How can a small protein cover an oily patch that is bordered by both positive and negative charges? This site on a GAF domain-containing protein from Comamonadaceae poses that problem: its helices expose leucines, valine and alanines, with arginines and acidic side chains close by. All structures and outcomes here are computed rather than measured, and each effect comes from comparing how a structure prediction model rates two interfaces.

Target sequence: MLVATSDSADPDLPAAVPEVLKLLRTRLGMDVAFVSQIANGRRTFMAVDNAPDFTLLQAGMSDPVEESWCQRVVEGRLPERMQDAAAYIASGKAPDPGFPIGTHLSTPVRLSGGAIYGTLCCFSRSICVDADIDRLRYTASLLAARLAPTDLGH

Starting minibinder: MKEIIKKLRDIMDDLVMEMGKILENTEGGDPEARKIFKRLFKIFRKLLKIVKKLEKEIEEEKQ

Modelled complex:
Amino acid sequence: MLVATSDSADPDLPAAVPEVLKLLRTRLGMDVAFVSQIANGRRTFMAVDNAPDFTLLQAGMSDPVEESWCQRVVEGRLPERMQDAAAYIASGKAPDPGFPIGTHLSTPVRLSGGAIYGTLCCFSRSICVDADIDRLRYTASLLAARLAPTDLGH
Amino acid sequence: MKEIIKKLRDIMDDLVMEMGKILENTEGGDPEARKIFKRLFKIFRKLLKIVKKLEKEIEEEKQ
Repeated sequence: MLVATSDSADPDLPAAVPEVLKLLRTRLGMDVAFVSQIANGRRTFMAVDNAPDFTLLQAGMSDPVEESWCQRVVEGRLPERMQDAAAYIASGKAPDPGFPIGTHLSTPVRLSGGAIYGTLCCFSRSICVDADIDRLRYTASLLAARLAPTDLGH
Repeated sequence: MKEIIKKLRDIMDDLVMEMGKILENTEGGDPEARKIFKRLFKIFRKLLKIVKKLEKEIEEEKQ
């Protein structure tokens, strides 16, 4: 039966992403959570949740992908879990972001079929011992499912 | 009202983790796992709507 469902272009899909980021960030006790898209040589912040006292990033901001930590994580040149990101900056493995950063978590958002949409990231200004990368990975799987084949983005 | 919102957010967090686990364990091809995922996501959307209503009421009380 071809049912004309009420869920074509479901208006709750975009609203759910910021709330999922808020849940993730507050559970991890961190300062920023965001989803970025990697496309056309750029990293674009598609959704961001900031702690109330730290509003560095906003959705719609963009930078060249080669300046991003996102691309390095996707390529395996930075680990998904950097408990002390300053050490990676000091060694030259990660570009200096221009602000203090402690713990940084990042995982690829992989669509079905294997295409990389971008990354899900969460970080804090201070070091967070035992930051739970598995929560980030489970959340990325949920986001990827909502970005399934209809969002393969051409 | 803040305590209720916190409890609802805790439930929503549990749902996100369980949905993520289902998706990782099935590679997206298992029809039964997809049915469970769809049911859980529908519940999550309902909770989200309730939480957003309650948060709006708190913001209106600030006026």

The binder has two helices. From the first, Met12, Val16 and Met19 reach the target's leucines, while Asp13 pairs with target Arg27 and Arg135. From the second, Phe37, Phe41, Phe44 and Leu48 add nonpolar contact. Every edit is made to the binder, starting from the best design so far, called the baseline.

What does lysine in place of Arg45 do? By the model, the design is about as likely to bind as before. Either positive side chain forms a salt bridge with Asp10 in a target loop, so the chemistry hardly changes. The baseline keeps arginine.

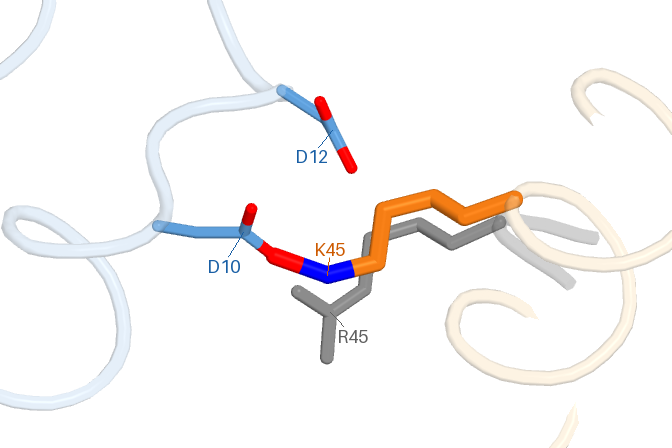
Lysine (orange) in place of Arg45 (gray), with target Asp10 and Asp12 (blue). Only one of the repeated predictions is pictured each time, with dashes for its possible hydrogen bonds; the text counts only contacts that most of the models share.

What follows from glycine in place of Asp14, tyrosine in place of Asn25 and tryptophan in place of Phe41? The model finds this design more likely to bind, and it becomes the baseline. Phe41 rests against target Leu13 and Arg146. The larger tryptophan keeps Arg146, reaches target Ala16 and Leu142, and hydrogen-bonds to target Asp10, which a phenyl ring cannot do. Binder Lys52 also settles against target Glu19. Positions 14 and 25 make no lasting contact here, so tryptophan is the plausible contributor, though it is not tested alone.

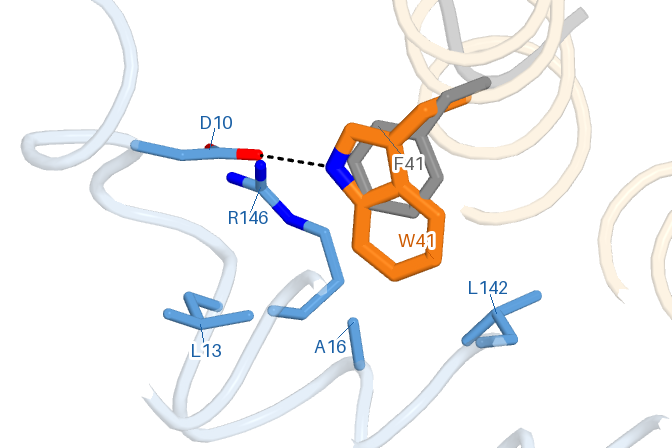
Tryptophan in place of Phe41, with target Asp10, Leu13, Ala16, Leu142 and Arg146.

How about phenylalanine in place of Gly20 and glutamate in place of Lys52? Binding becomes far less likely, by the model, and both edits are dropped. The binder cannot be placed with confidence, so only the old contacts offer clues. Gly20 grazes target Tyr138 and Ser141, perhaps leaving no room for a ring. Lys52 pairs with target Glu19, which a glutamate could repel.

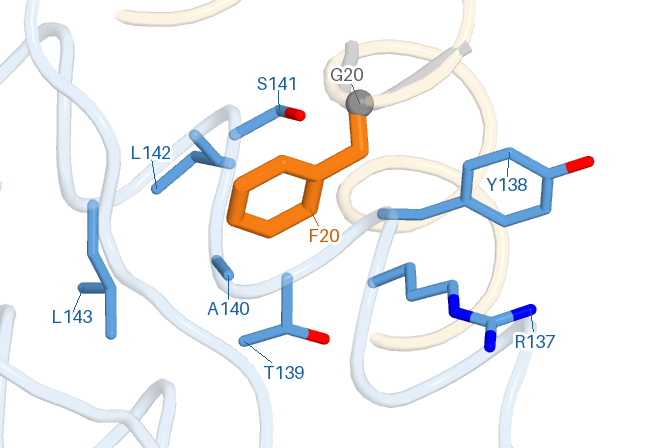
Phenylalanine in place of Gly20, laid onto the baseline pose near target Tyr138, Ser141 and Leu142.

What happens with phenylalanine in place of Met12, isoleucine in place of Lys21 and asparagine in place of Phe44? The model rates this design far less likely to bind and finds no reliable arrangement for it. In the baseline, which stays, Met12 touches target Leu23, Lys21 lies against target Tyr138, and Phe44 covers target Val20 and Leu23. A small polar asparagine probably suits that oily patch poorly, but the other edits may share the blame.

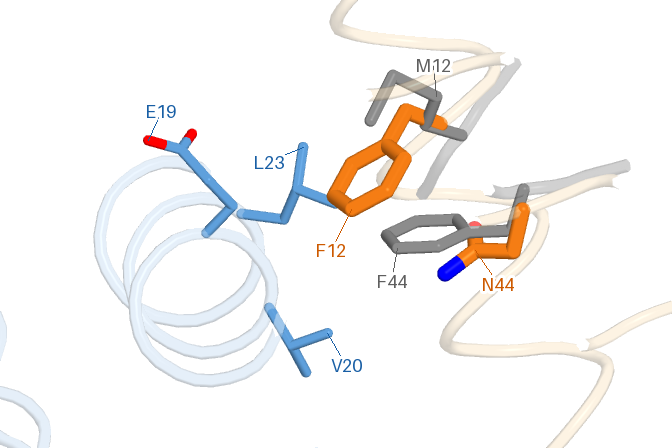
Phenylalanine in place of Met12 and asparagine in place of Phe44, laid onto the baseline pose near target Glu19, Val20 and Leu23.

What about leucine in place of Arg9 and histidine in place of Lys49? This design is less likely to bind, by the model, and is set aside. Leucine retains contact with target Leu23 but loses arginine's salt bridge to target Glu19, while histidine gives up the bridge to target Asp12. Removing both positive charges from this acidic edge may explain the decline.

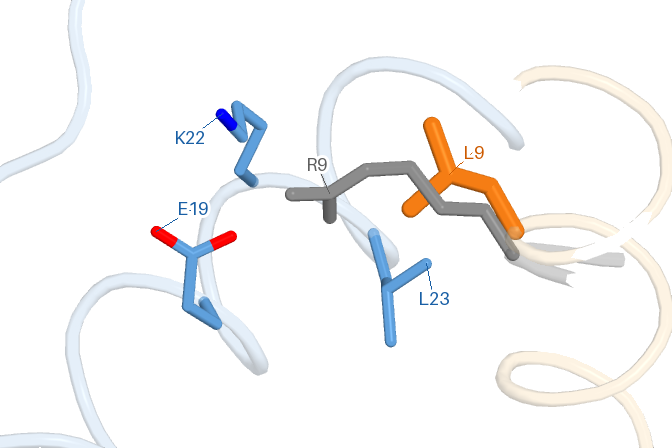
Leucine in place of Arg9, with target Glu19, Lys22 and Leu23.

How does isoleucine in place of Arg45 fare? It makes binding more likely, by the model, and joins the baseline. The salt bridge to target Asp10 gives way to packing against target Asp12, and binder Glu24 loses its hydrogen bond to target Ser141. Since lysine makes no difference here, a compact nonpolar side chain may fit this loop better than a long charged one.

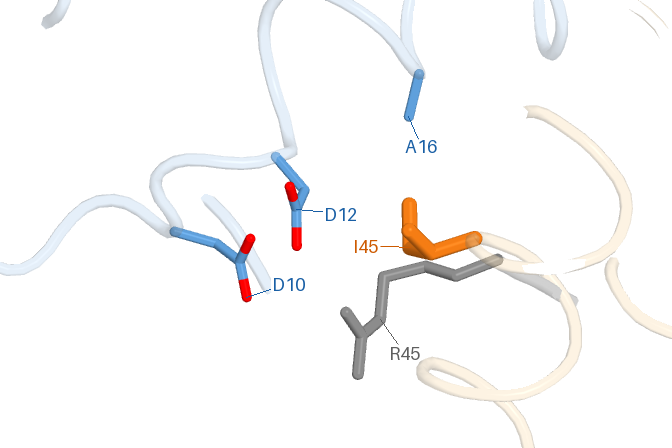
Isoleucine in place of Arg45, with target Asp10, Asp12 and Ala16.

What does isoleucine in place of Val16 bring? The modelled likelihood of binding stays level, so valine remains. Both residues touch target Thr139 and Leu142. Isoleucine also reaches target Val20, but binder Phe44 loses contact with target Leu23, possibly offsetting the gain.

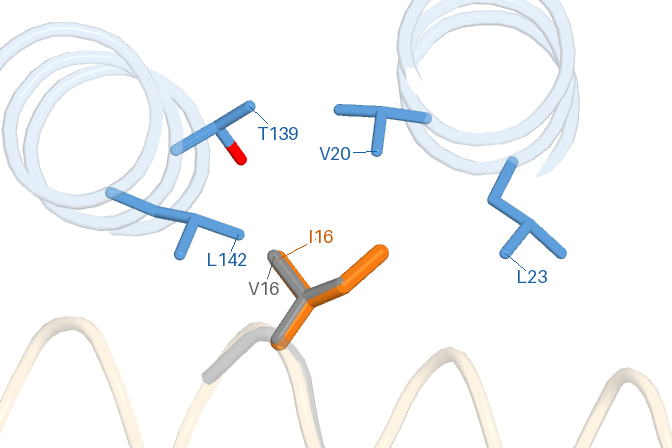
Isoleucine in place of Val16, with target Val20, Leu23, Thr139 and Leu142.

What comes of serine in place of Asp10, serine in place of Met17 and leucine in place of Lys38? The model finds binding about equally likely, and the baseline stands. Binder position 10 loses its salt bridge to target Arg27, and Ser17 only brushes target Arg135 and Tyr138, where methionine nestles. Position 38 stays peripheral. The lost contacts may be dispensable, or offset as binder Val16 meets target Arg135.

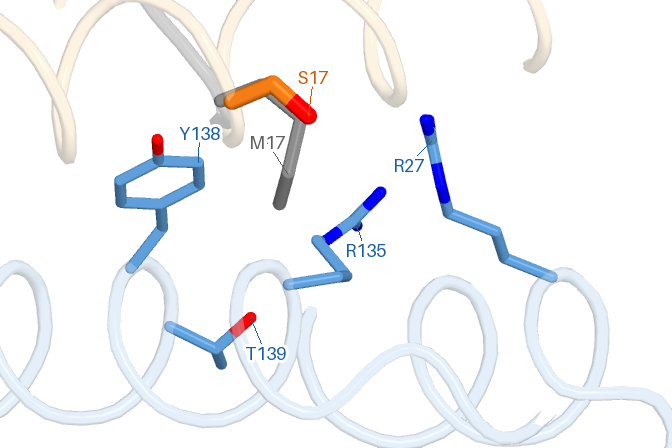
Serine in place of Met17, with target Arg27, Arg135, Tyr138 and Thr139.

And valine in place of Met19, with threonine in place of Lys38? By the model, the design is less likely to bind, so neither edit is kept. The contacts do not explain this: position 19 still touches target Leu142, and position 38 remains marginal. Shorter, branched valine might cover that leucine less well or favor the helix less.

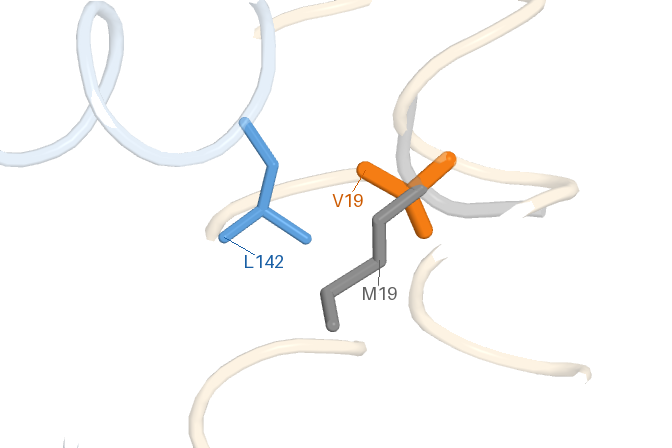
Valine in place of Met19, with target Leu142.

What results from threonine in place of Glu24 and valine in place of Phe37? The model judges binding more likely, and both edits are carried forward. Glu24 only skims target Tyr138, whereas threonine sits against it and hydrogen-bonds to target Ser141. Valine surrenders most of phenylalanine's contact with target Leu142, Ala145 and Arg146, yet binder Leu23 now reaches target Leu142, and binder Trp41 reaches target Val20. Smaller side chains may let the helices seat better, though neither edit is isolated.

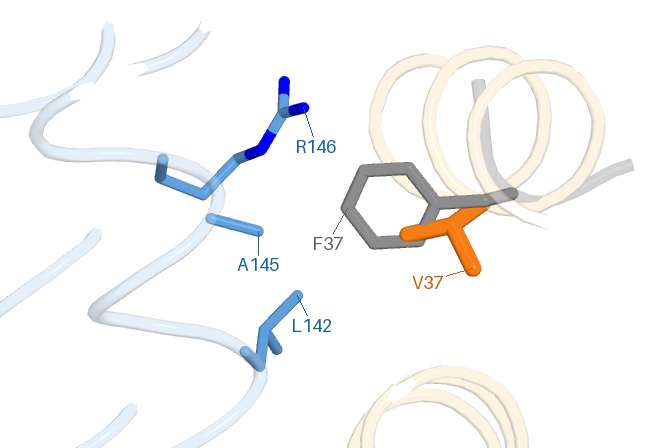
Valine in place of Phe37, with target Leu142, Ala145 and Arg146.

How does arginine in place of Lys52 compare? Binding is about as likely, by the model, and lysine stays. A hydrogen bond to the backbone of target Ala15 replaces the salt bridge to target Glu19, and binder Lys49 loses its bridge to target Asp12. This edge seems to accept alternative polar contacts.

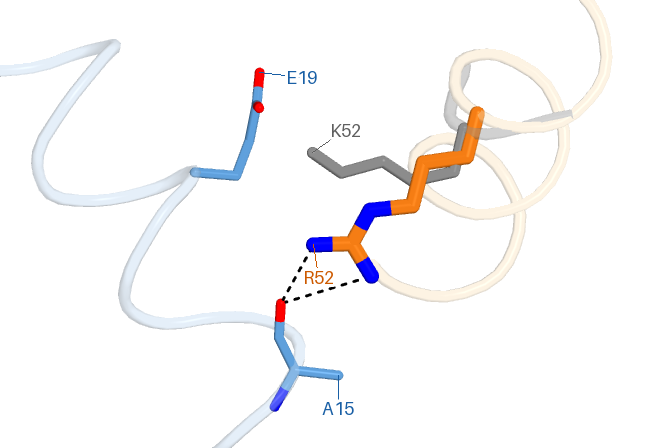
Arginine in place of Lys52, with target Ala15 and Glu19.

What is the effect of serine in place of Gly29? The model sees essentially the same chance of binding, so glycine is retained. This position lies in the binder's loop, where neither residue steadily touches the target.

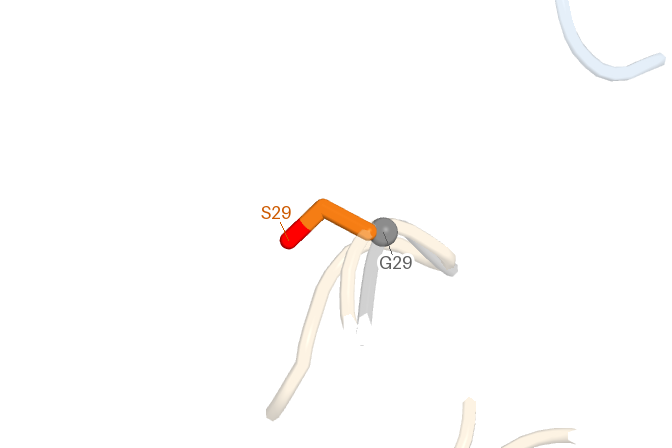
Serine in place of Gly29, with no target residue near enough to draw.

What does isoleucine in place of Val16 do on the present baseline? Again the model finds binding about equally likely, and the edit is left out. Isoleucine adds target Val20 and Leu23 to valine's contact with Leu142, while binder Lys49 loses its salt bridge. Extra contact need not improve the whole interface.

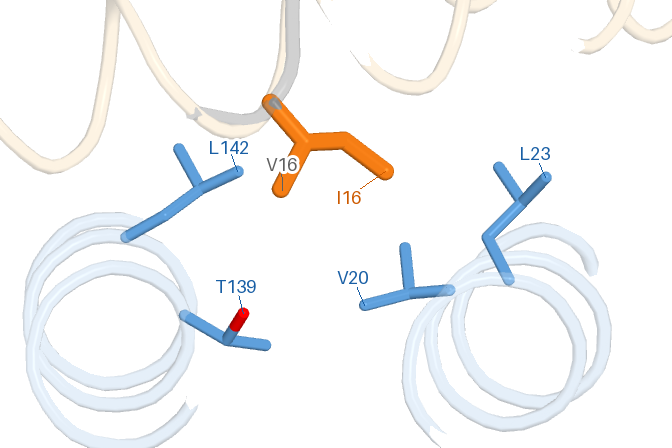
Isoleucine in place of Val16, beside target Val20, Leu23, Thr139 and Leu142.

What about lysine in place of Arg9 and glutamate in place of Lys38? The predicted chance of binding holds steady, as does the baseline. Lys9 merely grazes target Glu19 and Leu23, giving up arginine's salt bridge and packing, while Glu38 gains a bridge to target Arg146. These changes may cancel, or each may matter little.

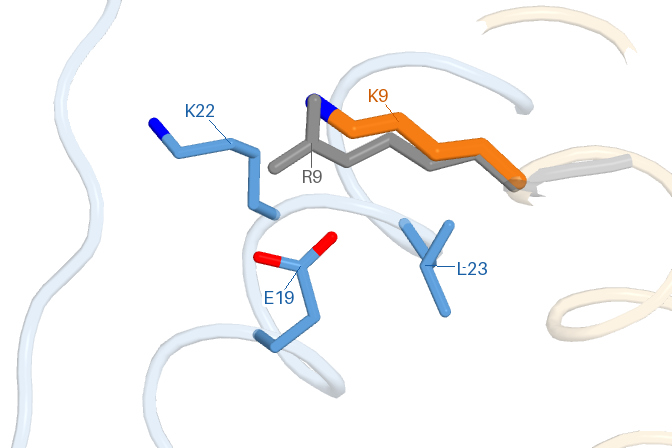
Lysine in place of Arg9, with target Glu19, Lys22 and Leu23.

How does histidine in place of Met17 fare? By the model, this design is roughly as likely to bind, and methionine stays. Histidine preserves the packing against target Arg135 and Tyr138 and adds a hydrogen bond to Arg135. Binder Asp10 meanwhile loses its bridge to target Arg27, perhaps an even trade.

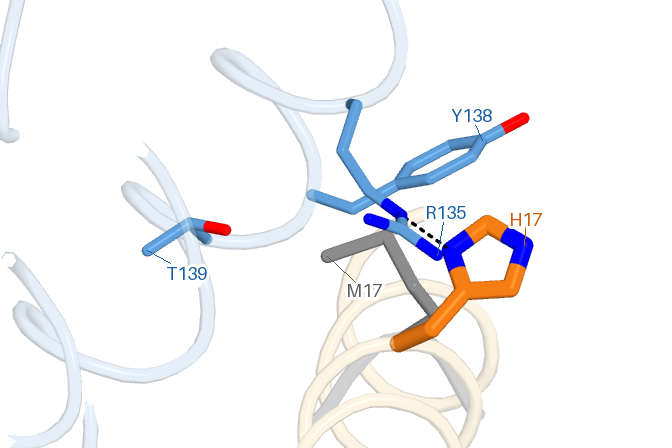
Histidine in place of Met17, with target Arg135, Tyr138 and Thr139.

What if isoleucine in place of Val16 accompanies arginine in place of Lys52? The modelled likelihood of binding hardly moves, and neither is adopted. Isoleucine again reaches target Val20, arginine exchanges target Glu19 for the backbone of Ala15, and binder Arg9 and Phe44 slip off target Leu23. The pair appears to redistribute contacts without a net gain.

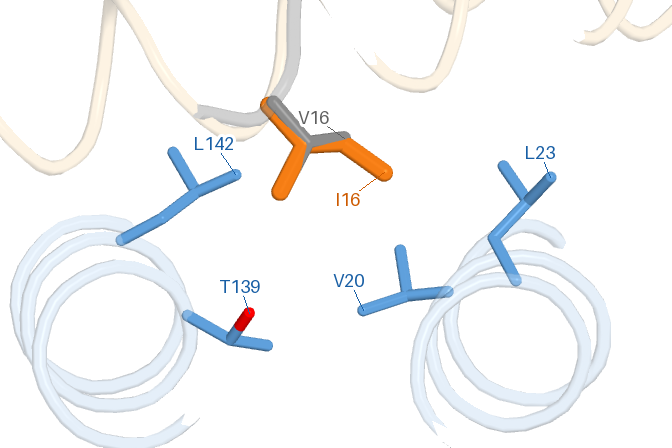
Isoleucine in place of Val16, near target Val20, Leu23, Thr139 and Leu142.

The best design overall carries Gly14, Thr24, Tyr25, Val37, Trp41 and Ile45. By the model, it is far more likely to bind than the start, and its interface is predicted with confidence.

Its sequence: MKEIIKKLRDIMDGLVMEMGKILTYTEGGDPEARKIVKRLWKIFIKLLKIVKKLEKEIEEEKQ

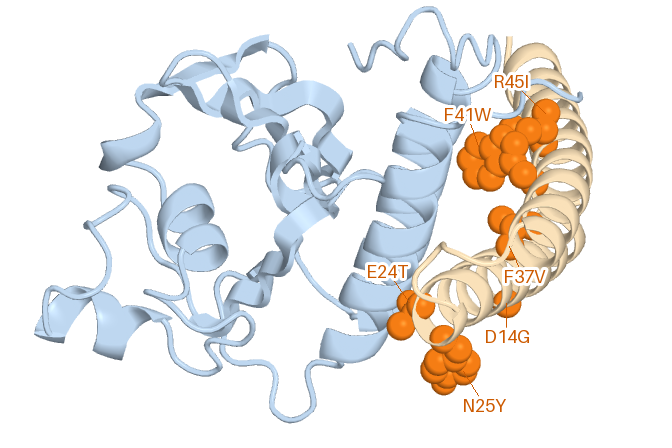
The final complex, with the target pale blue, the binder pale orange and side chains that differ from the start as orange spheres.

What, then, does this target want? The predictions favor a nonpolar core, with binder Val16, Met19 and Leu23 around target Leu142, Phe44 over target Val20 and Leu23, and Leu48 on target Ala16. The favored designs also carry side chains that both pack and hydrogen-bond, Trp41 toward target Asp10 and Thr24 toward target Ser141, along with a small Val37, although each arrives with other edits. Nonpolar isoleucine at 45 is the only gain shown by a single edit.

Around the rim, the best design matches charges: binder Asp13 faces target Arg27 and Arg135, while binder Arg9, Lys49 and Lys52 face target Glu19 and Asp12. Binder positions 17 and 29 tolerate the changes tried, and 16 accepts valine or isoleucine. With the caution that they come from combined edits, the predictions argue against bulk at 20, a small polar residue at 44, a shorter side chain at 19, a negative charge at 52, and removing the positive charges at 9 and 49 together.